# Mutating a minibinder against an SCP2 domain-containing protein

The target is an SCP2 domain-containing protein from Patulibacter.

Target sequence: MPEPFRSPEELREVIDRLLAAMLRDELLIPRFAHYRVSHELRVTDTDQVLQARSLPPGSAVSGEWHWPETREQRWPVAVRFAMSADVMNRYLHGREPLVLAVARRRIRVSGDVKAALGIIPLRERTTELYEQLVATDYPHLAL

Starting binder sequence: DDDDDELRRRLFAVERIQEILFLVMIRLFESGDDGNEAVIDRIEGALERVHERIEALKEELRRRRRR

Here is the predicted structure of the unmutated complex.
Amino acid sequence: MPEPFRSPEELREVIDRLLAAMLRDELLIPRFAHYRVSHELRVTDTDQVLQARSLPPGSAVSGEWHWPETREQRWPVAVRFAMSADVMNRYLHGREPLVLAVARRRIRVSGDVKAALGIIPLRERTTELYEQLVATDYPHLAL
Amino acid sequence: DDDDDELRRRLFAVERIQEILFLVMIRLFESGDDGNEAVIDRIEGALERVHERIEALKEELRRRRRR
Repeated sequence: MPEPFRSPEELREVIDRLLAAMLRDELLIPRFAHYRVSHELRVTDTDQVLQARSLPPGSAVSGEWHWPETREQRWPVAVRFAMSADVMNRYLHGREPLVLAVARRRIRVSGDVKAALGIIPLRERTTELYEQLVATDYPHLAL
Repeated sequence: DDDDDELRRRLFAVERIQEILFLVMIRLFESGDDGNEAVIDRIEGALERVHERIEALKEELRRRRRR
């Protein structure tokens, strides 16, 4: 059970909608082009794996993501995160700062750890989009 | 605006301190040396103080923009 999400399917739905909103967001689009981010997130409750990456400048879209089910489907990524669904919800609400969550061992990070710091400037706008989504369609995820 | 520039410089400096502390901590985790636990705990405490300072500087910048 990936609490506070009601199911693995809901978790994926919420994250898909958040990422779609981020890729259309005027404040975030230039940051994706600048950071050239490739990362993986494992949800430890469900073993769901999300991979996301920036696409080259001039691409029709600035980034892409997918949920590989096998190792053969996985992309190379620069950095990997692992966290519970509850920690992910708190992080997206801005209630679990990345650096402190890692120090407290609530988020595990590996790979190019310096690249992990590149997501910190994205958090404030990401949180605004997440809280709009939650307030509108997923009030049970609100904090 | 000179005050805003000073706050932005302070924020930049504290963010660089956060980055250094974080990277040192991760190197200590990776080493796996049991003798590092006390140092890692001290770095966590420093990261808490740095986080609080970053949030305070950001809040002050937000407050000034509302005026």

All structures and binding effects described here are predicted by computation, and none is measured in a laboratory.

1. The first mutation is E48P in the binder's second helix, where E48 forms a salt bridge with target R104. It is predicted to be strongly deleterious, and no reliable complex emerges. Proline removes the charge and cannot donate a backbone hydrogen bond, so it probably disturbs the helix as well as the salt bridge.

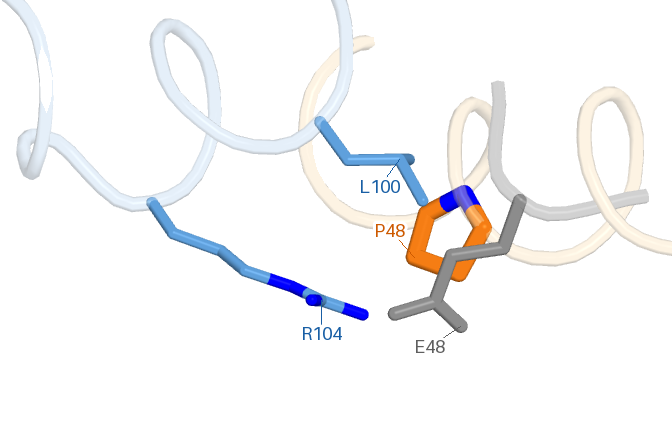
Binder mutation E48P beside target L100 and R104, with the old side chain gray, the new one orange and target residues blue. Only one of the repeated predictions is pictured each time, with dashes for its possible hydrogen bonds; the discussion ignores those that don't recur across predictions.

2. F22N replaces a first-helix phenylalanine that lies against target V99, V102, V113 and L117. Predicted binding suffers badly, and the binder has no well-defined position. A small polar amide is probably a poor substitute for a ring covering this hydrophobic patch.

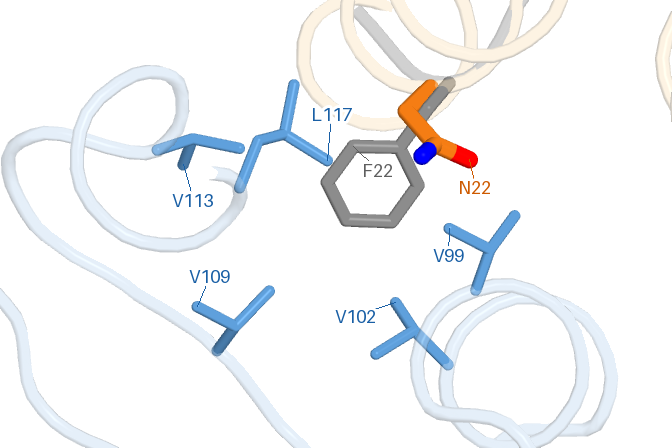
F22N overlaid on the parent pose, with target V99, V102, V113 and L117.

3. Further along that helix, F29E changes a residue that rests against target R105. The mutation is predicted to impair binding. Although the charges look complementary, E29 only grazes R105, so the ring's packing seems to be lost with no salt bridge in return.

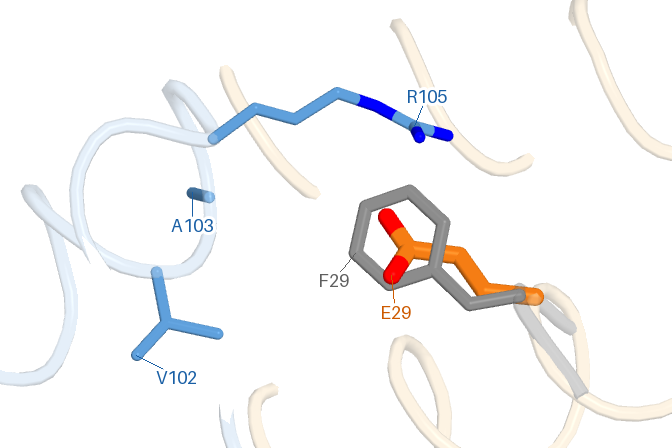
F29E near target V102, A103 and R105.

4. Q18M/F22R/E37W alters binder Q18, which touches target V99, along with F22 on the hydrophobic patch and E37, which has no lasting target contact. The combination is predicted to be highly deleterious and gives no dependable binding mode. Burying a charge at position 22 is a plausible cause, though this step does not isolate it.

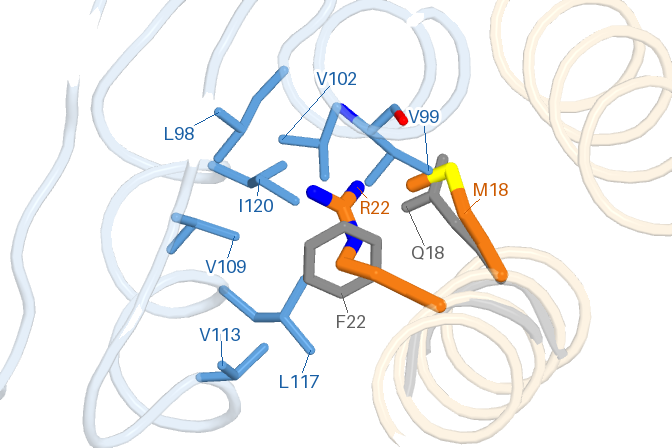
F22R and Q18M overlaid on the parent pose, with target V99, V102, V113 and L117.

5. F29I exchanges the ring next to target R105 for a branched aliphatic side chain. The predicted effect is deleterious. I29 still meets R105, and binder I26 adds a contact with target V102, so the contacts do not explain the loss.

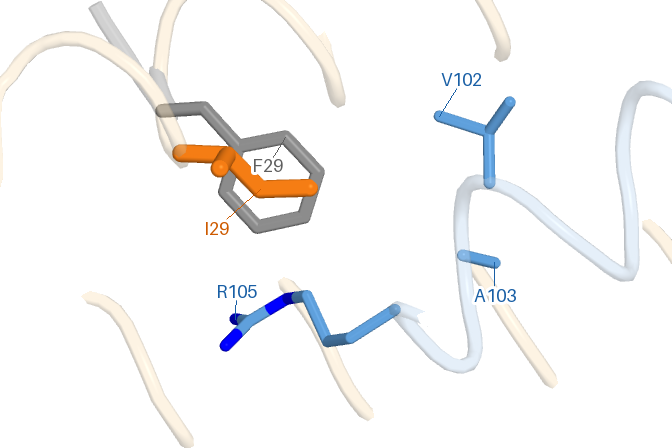
F29I beside target V102, A103 and R105.

6. In Q18E/E37L/E44L, the binder changes at Q18, next to target V99, at the noncontacting E37, and at E44, which touches target A103 and pairs with R104. Binding is predicted to be severely impaired, with no convincing placement. Losing the salt bridge and putting an acid beside a valine could both contribute.

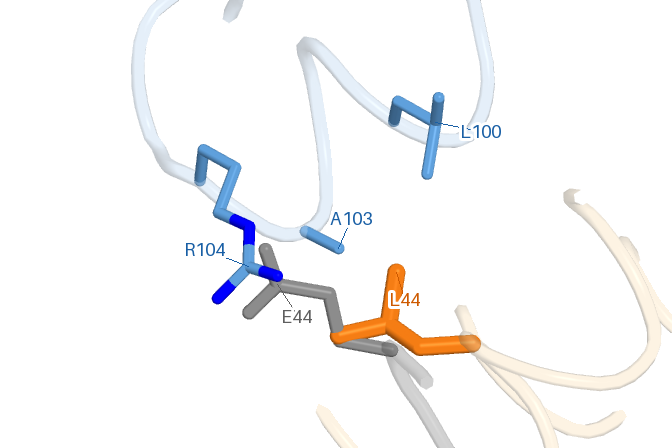
E44L with target L100, A103 and R104.

7. E44R/E48D/H51R changes both binder acids that pair with target R104, plus H51, which lies on target P97 and L100. This step is predicted to be strongly deleterious, leaving the complex poorly defined. The added arginines may repel R104, and the shorter aspartate may struggle to reach it.

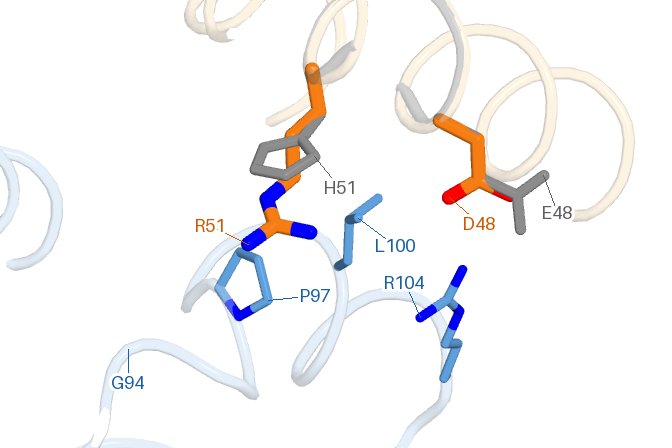
H51R and E48D overlaid on the parent pose, with target P97, L100 and R104.

8. Next comes E19K/L23N/E48R. Binder E19 touches target L117, L23 touches V113, K114 and L117, and E48 pairs with R104. The set is predicted to impair binding. K19 keeps its contact, but N23 retains only V113, and R48 puts a positive charge near R104. Lost packing and repulsion probably outweigh the new contacts of binder F29 with target V102 and binder E44 with R104.

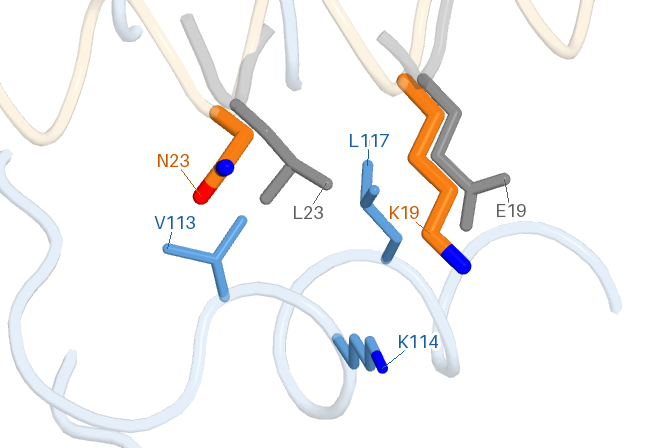
L23N and E19K near target V113, K114 and L117.

9. Q18W/E19L/L47V involves binder Q18 and L47, both against target V99, and E19, against target L117. A large loss of binding is predicted, and the binder cannot be placed with confidence. Tryptophan may crowd V99 while the shorter valine withdraws from it, but their effects cannot be separated.

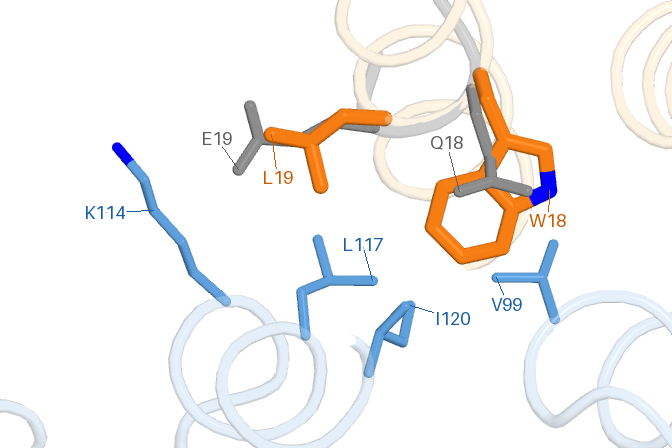
Q18W and E19L overlaid on the parent pose, with target V99, K114, L117 and I120.

10. Q18W/E37W/E48L puts hydrophobic residues at binder Q18, beside target V99, at the noncontacting E37, and at E48, a partner of target R104. It is predicted to be very deleterious, with no trustworthy complex. Leucine cannot keep the salt bridge, and bulk at position 18 is again a suspect.

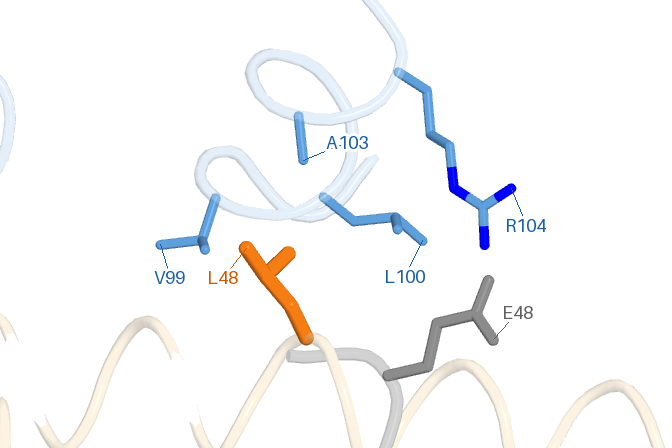
E48L beside target V99, L100, A103 and R104.

11. Still working from the starting sequence, F29R replaces the ring that leans on target R105. The mutation is predicted to be beneficial, and this variant becomes the parent sequence. R29 hydrogen bonds to the backbone of target V102 and A103 and lies against A103 and R105. Binder E44 leaves A103 and switches its salt bridge from R104 to R105. Carbonyls near the end of a helix often have spare hydrogen-bonding capacity, and satisfying them here probably outweighs the like charge of R105.

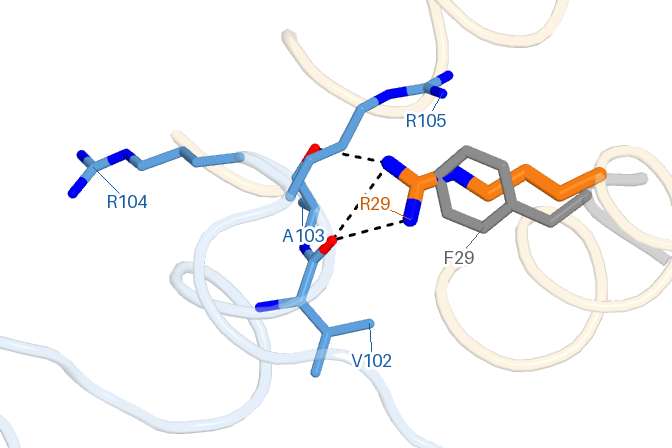
F29R with target V102, A103, R104 and R105.

12. Q18M/L23W/R29W changes binder Q18 at target V99, L23 at V113, K114 and L117, and the backbone-bonding R29. Relative to the new parent sequence, it is predicted to impair binding greatly. M18 keeps V99, W23 keeps only V113, and W29 covers V102, A103 and R105 without hydrogen bonds. Binder E44 returns to A103 and loses its R105 salt bridge. Aromatic bulk apparently fails to replace the lost polar interactions.

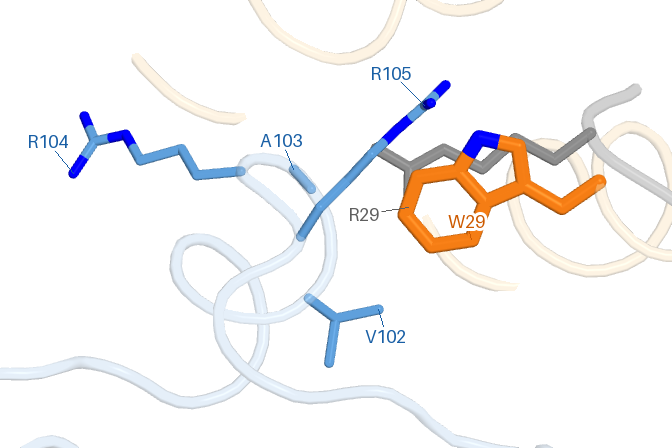
R29W near target V102, A103, R104 and R105.

13. Q18M/L23F/R29Y revisits the same binder residues, which face target V99, the patch around V113 and the V102 and A103 backbone, respectively. The prediction is strongly deleterious. M18 stays on V99, F23 reaches only V113, and Y29 just brushes target R105 and R108, while binder E44 shifts as in step 12. The missing backbone bonds and reduced packing at position 23 are again likely contributors.

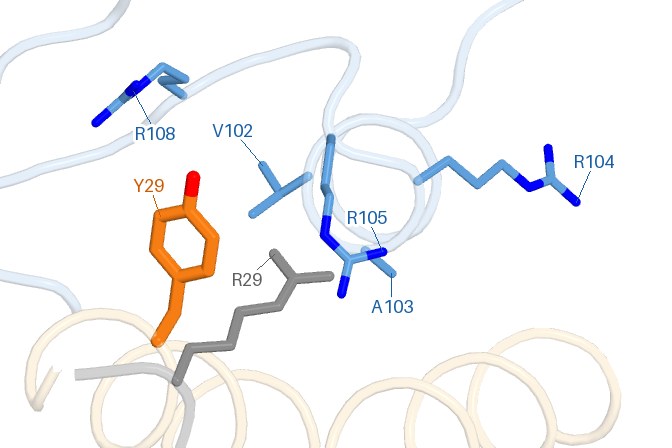
R29Y with target V102, A103, R105 and R108.

14. Q18R/F22Y/I26M alters the binder's first helix where Q18 touches target V99, F22 covers the hydrophobic patch and I26 touches V113. It is predicted to improve binding, and all three mutations join the parent sequence. R18 extends to target I120, M26 adds V102, and Y22 keeps the ring's contacts while hydrogen bonding to the V113 backbone. Binder K58 also regains the salt bridge to target E124 seen in the starting design. Broader packing and the added hydrogen bond may both help, but no single mutation can be credited.

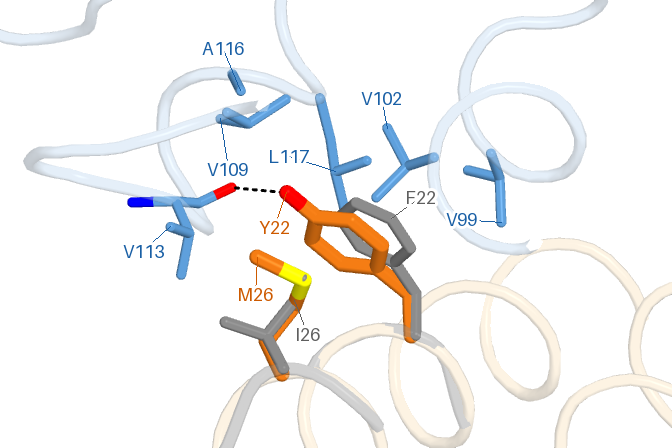
F22Y and I26M among target V99, V102, V113 and L117.

15. R18I/R29W/E44Y replaces binder R18, against target V99 and I120, R29, bonded to the target backbone, and E44, which now rests on A103. Predicted binding falls sharply, and no clear binding mode remains. As in steps 12 and 13, losing the R29 hydrogen bonds is a reasonable explanation, although other mutations accompany it each time.

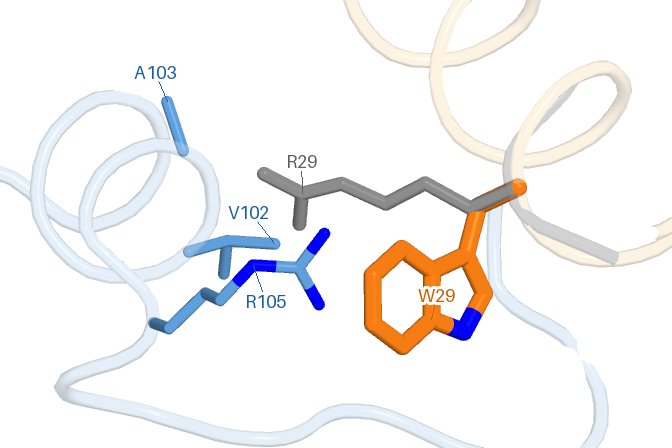
R29W overlaid on the parent pose, with target V102, A103 and R105.

16. E19N/Y22F/L47A affects binder E19, which now pairs with target K114 and touches L117, Y22 on the hydrophobic patch, and L47 on V99. This combination is predicted to be deleterious. N19 keeps L117 but loses the salt bridge, F22 loses the backbone bond, and A47 hardly reaches V99 or L100. Binder E48 also loses a contact with target L100. New contacts from F22 to target A116 and binder L23 to L117 seem too little to compensate.

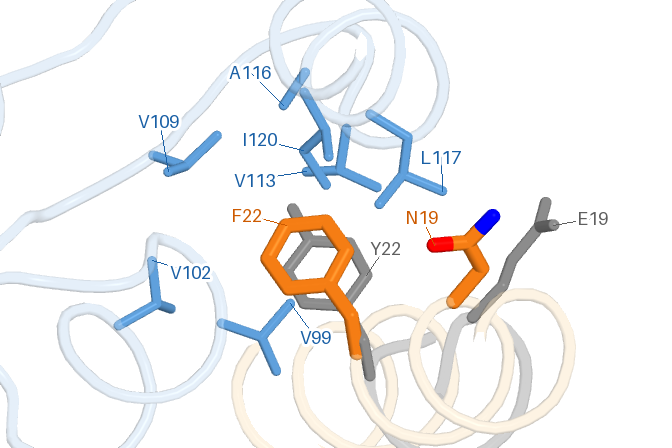
Y22F and E19N with target V99, V102, V113, A116 and L117.

17. I40V/R42G/E44I lies in the binder's second helix, where I40 and R42 make no persistent target contact and E44 touches target A103. The step is predicted to be beneficial and gives the new parent sequence. I44 sits on A103, V40 and G42 stay out of steady contact, and binder E48 loses its contact with target L100. Isoleucine may suit the alanine methyl group better than glutamate does, but the contacts offer no clear explanation.

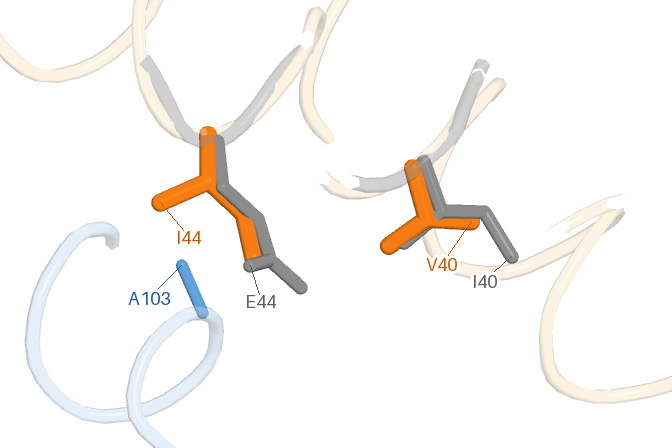
E44I and I40V shown with target A103.

18. H51E places an acid where the binder's histidine meets target P97 and L100. It is predicted to be neutral, so the parent sequence keeps H51. E51 touches the same residues, suggesting that this contact does not need a ring.

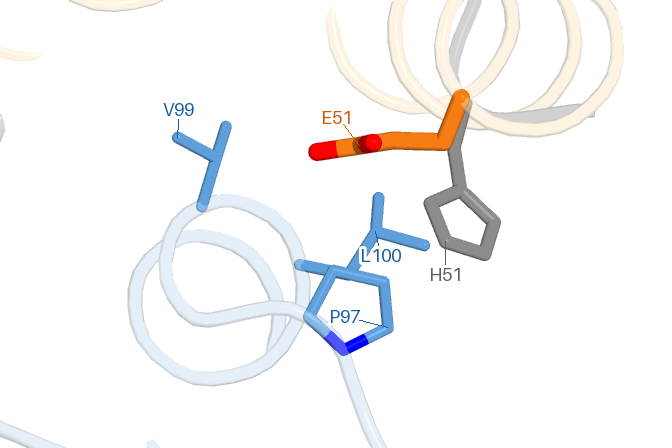
H51E beside target P97, V99 and L100.

The best design comes from step 17 and carries Q18R/F22Y/I26M/F29R/I40V/R42G/E44I. It is predicted to bind far better than the starting design, with a confidently modelled interface.

Final binder sequence: DDDDDELRRRLFAVERIREILYLVMMRLRESGDDGNEAVVDGIIGALERVHERIEALKEELRRRRRR

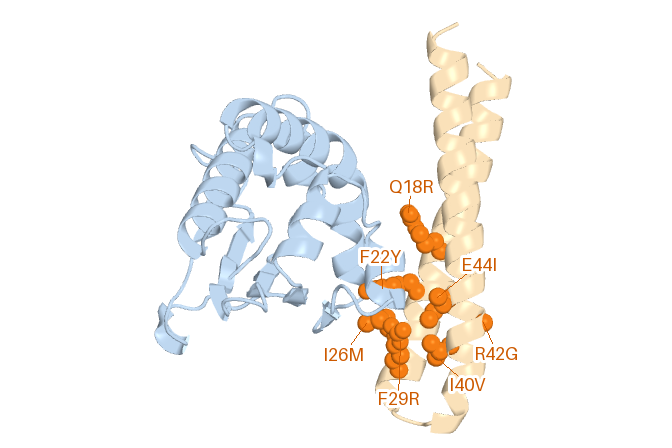
The final complex, with the target pale blue, the binder pale orange and side chains that differ from the start as orange spheres.

The predictions favor a binder that covers target V99, V102, A103, V113 and L117 with nonpolar surface. An aromatic ring at binder position 22 is central, surrounded in the best design by L23, M25, M26, I44 and L47, with R18 reaching to target I120. They also favor hydrogen bonds to the target backbone. Arginine at position 29 is the only gain shown by a single mutation, while the support for tyrosine at 22 comes from combinations. Around this core, binder E19, E48 and K58 complement target K114, R104 and E124, respectively, and position 51 accepts histidine or glutamate.

The clearest things to avoid are proline at binder position 48, asparagine at 22, and glutamate or isoleucine at 29. Less directly, the combined mutations argue against arginine at 22, tryptophan at 18, aromatics in place of L23 or R29, shortening L47, and positive charges facing target R104.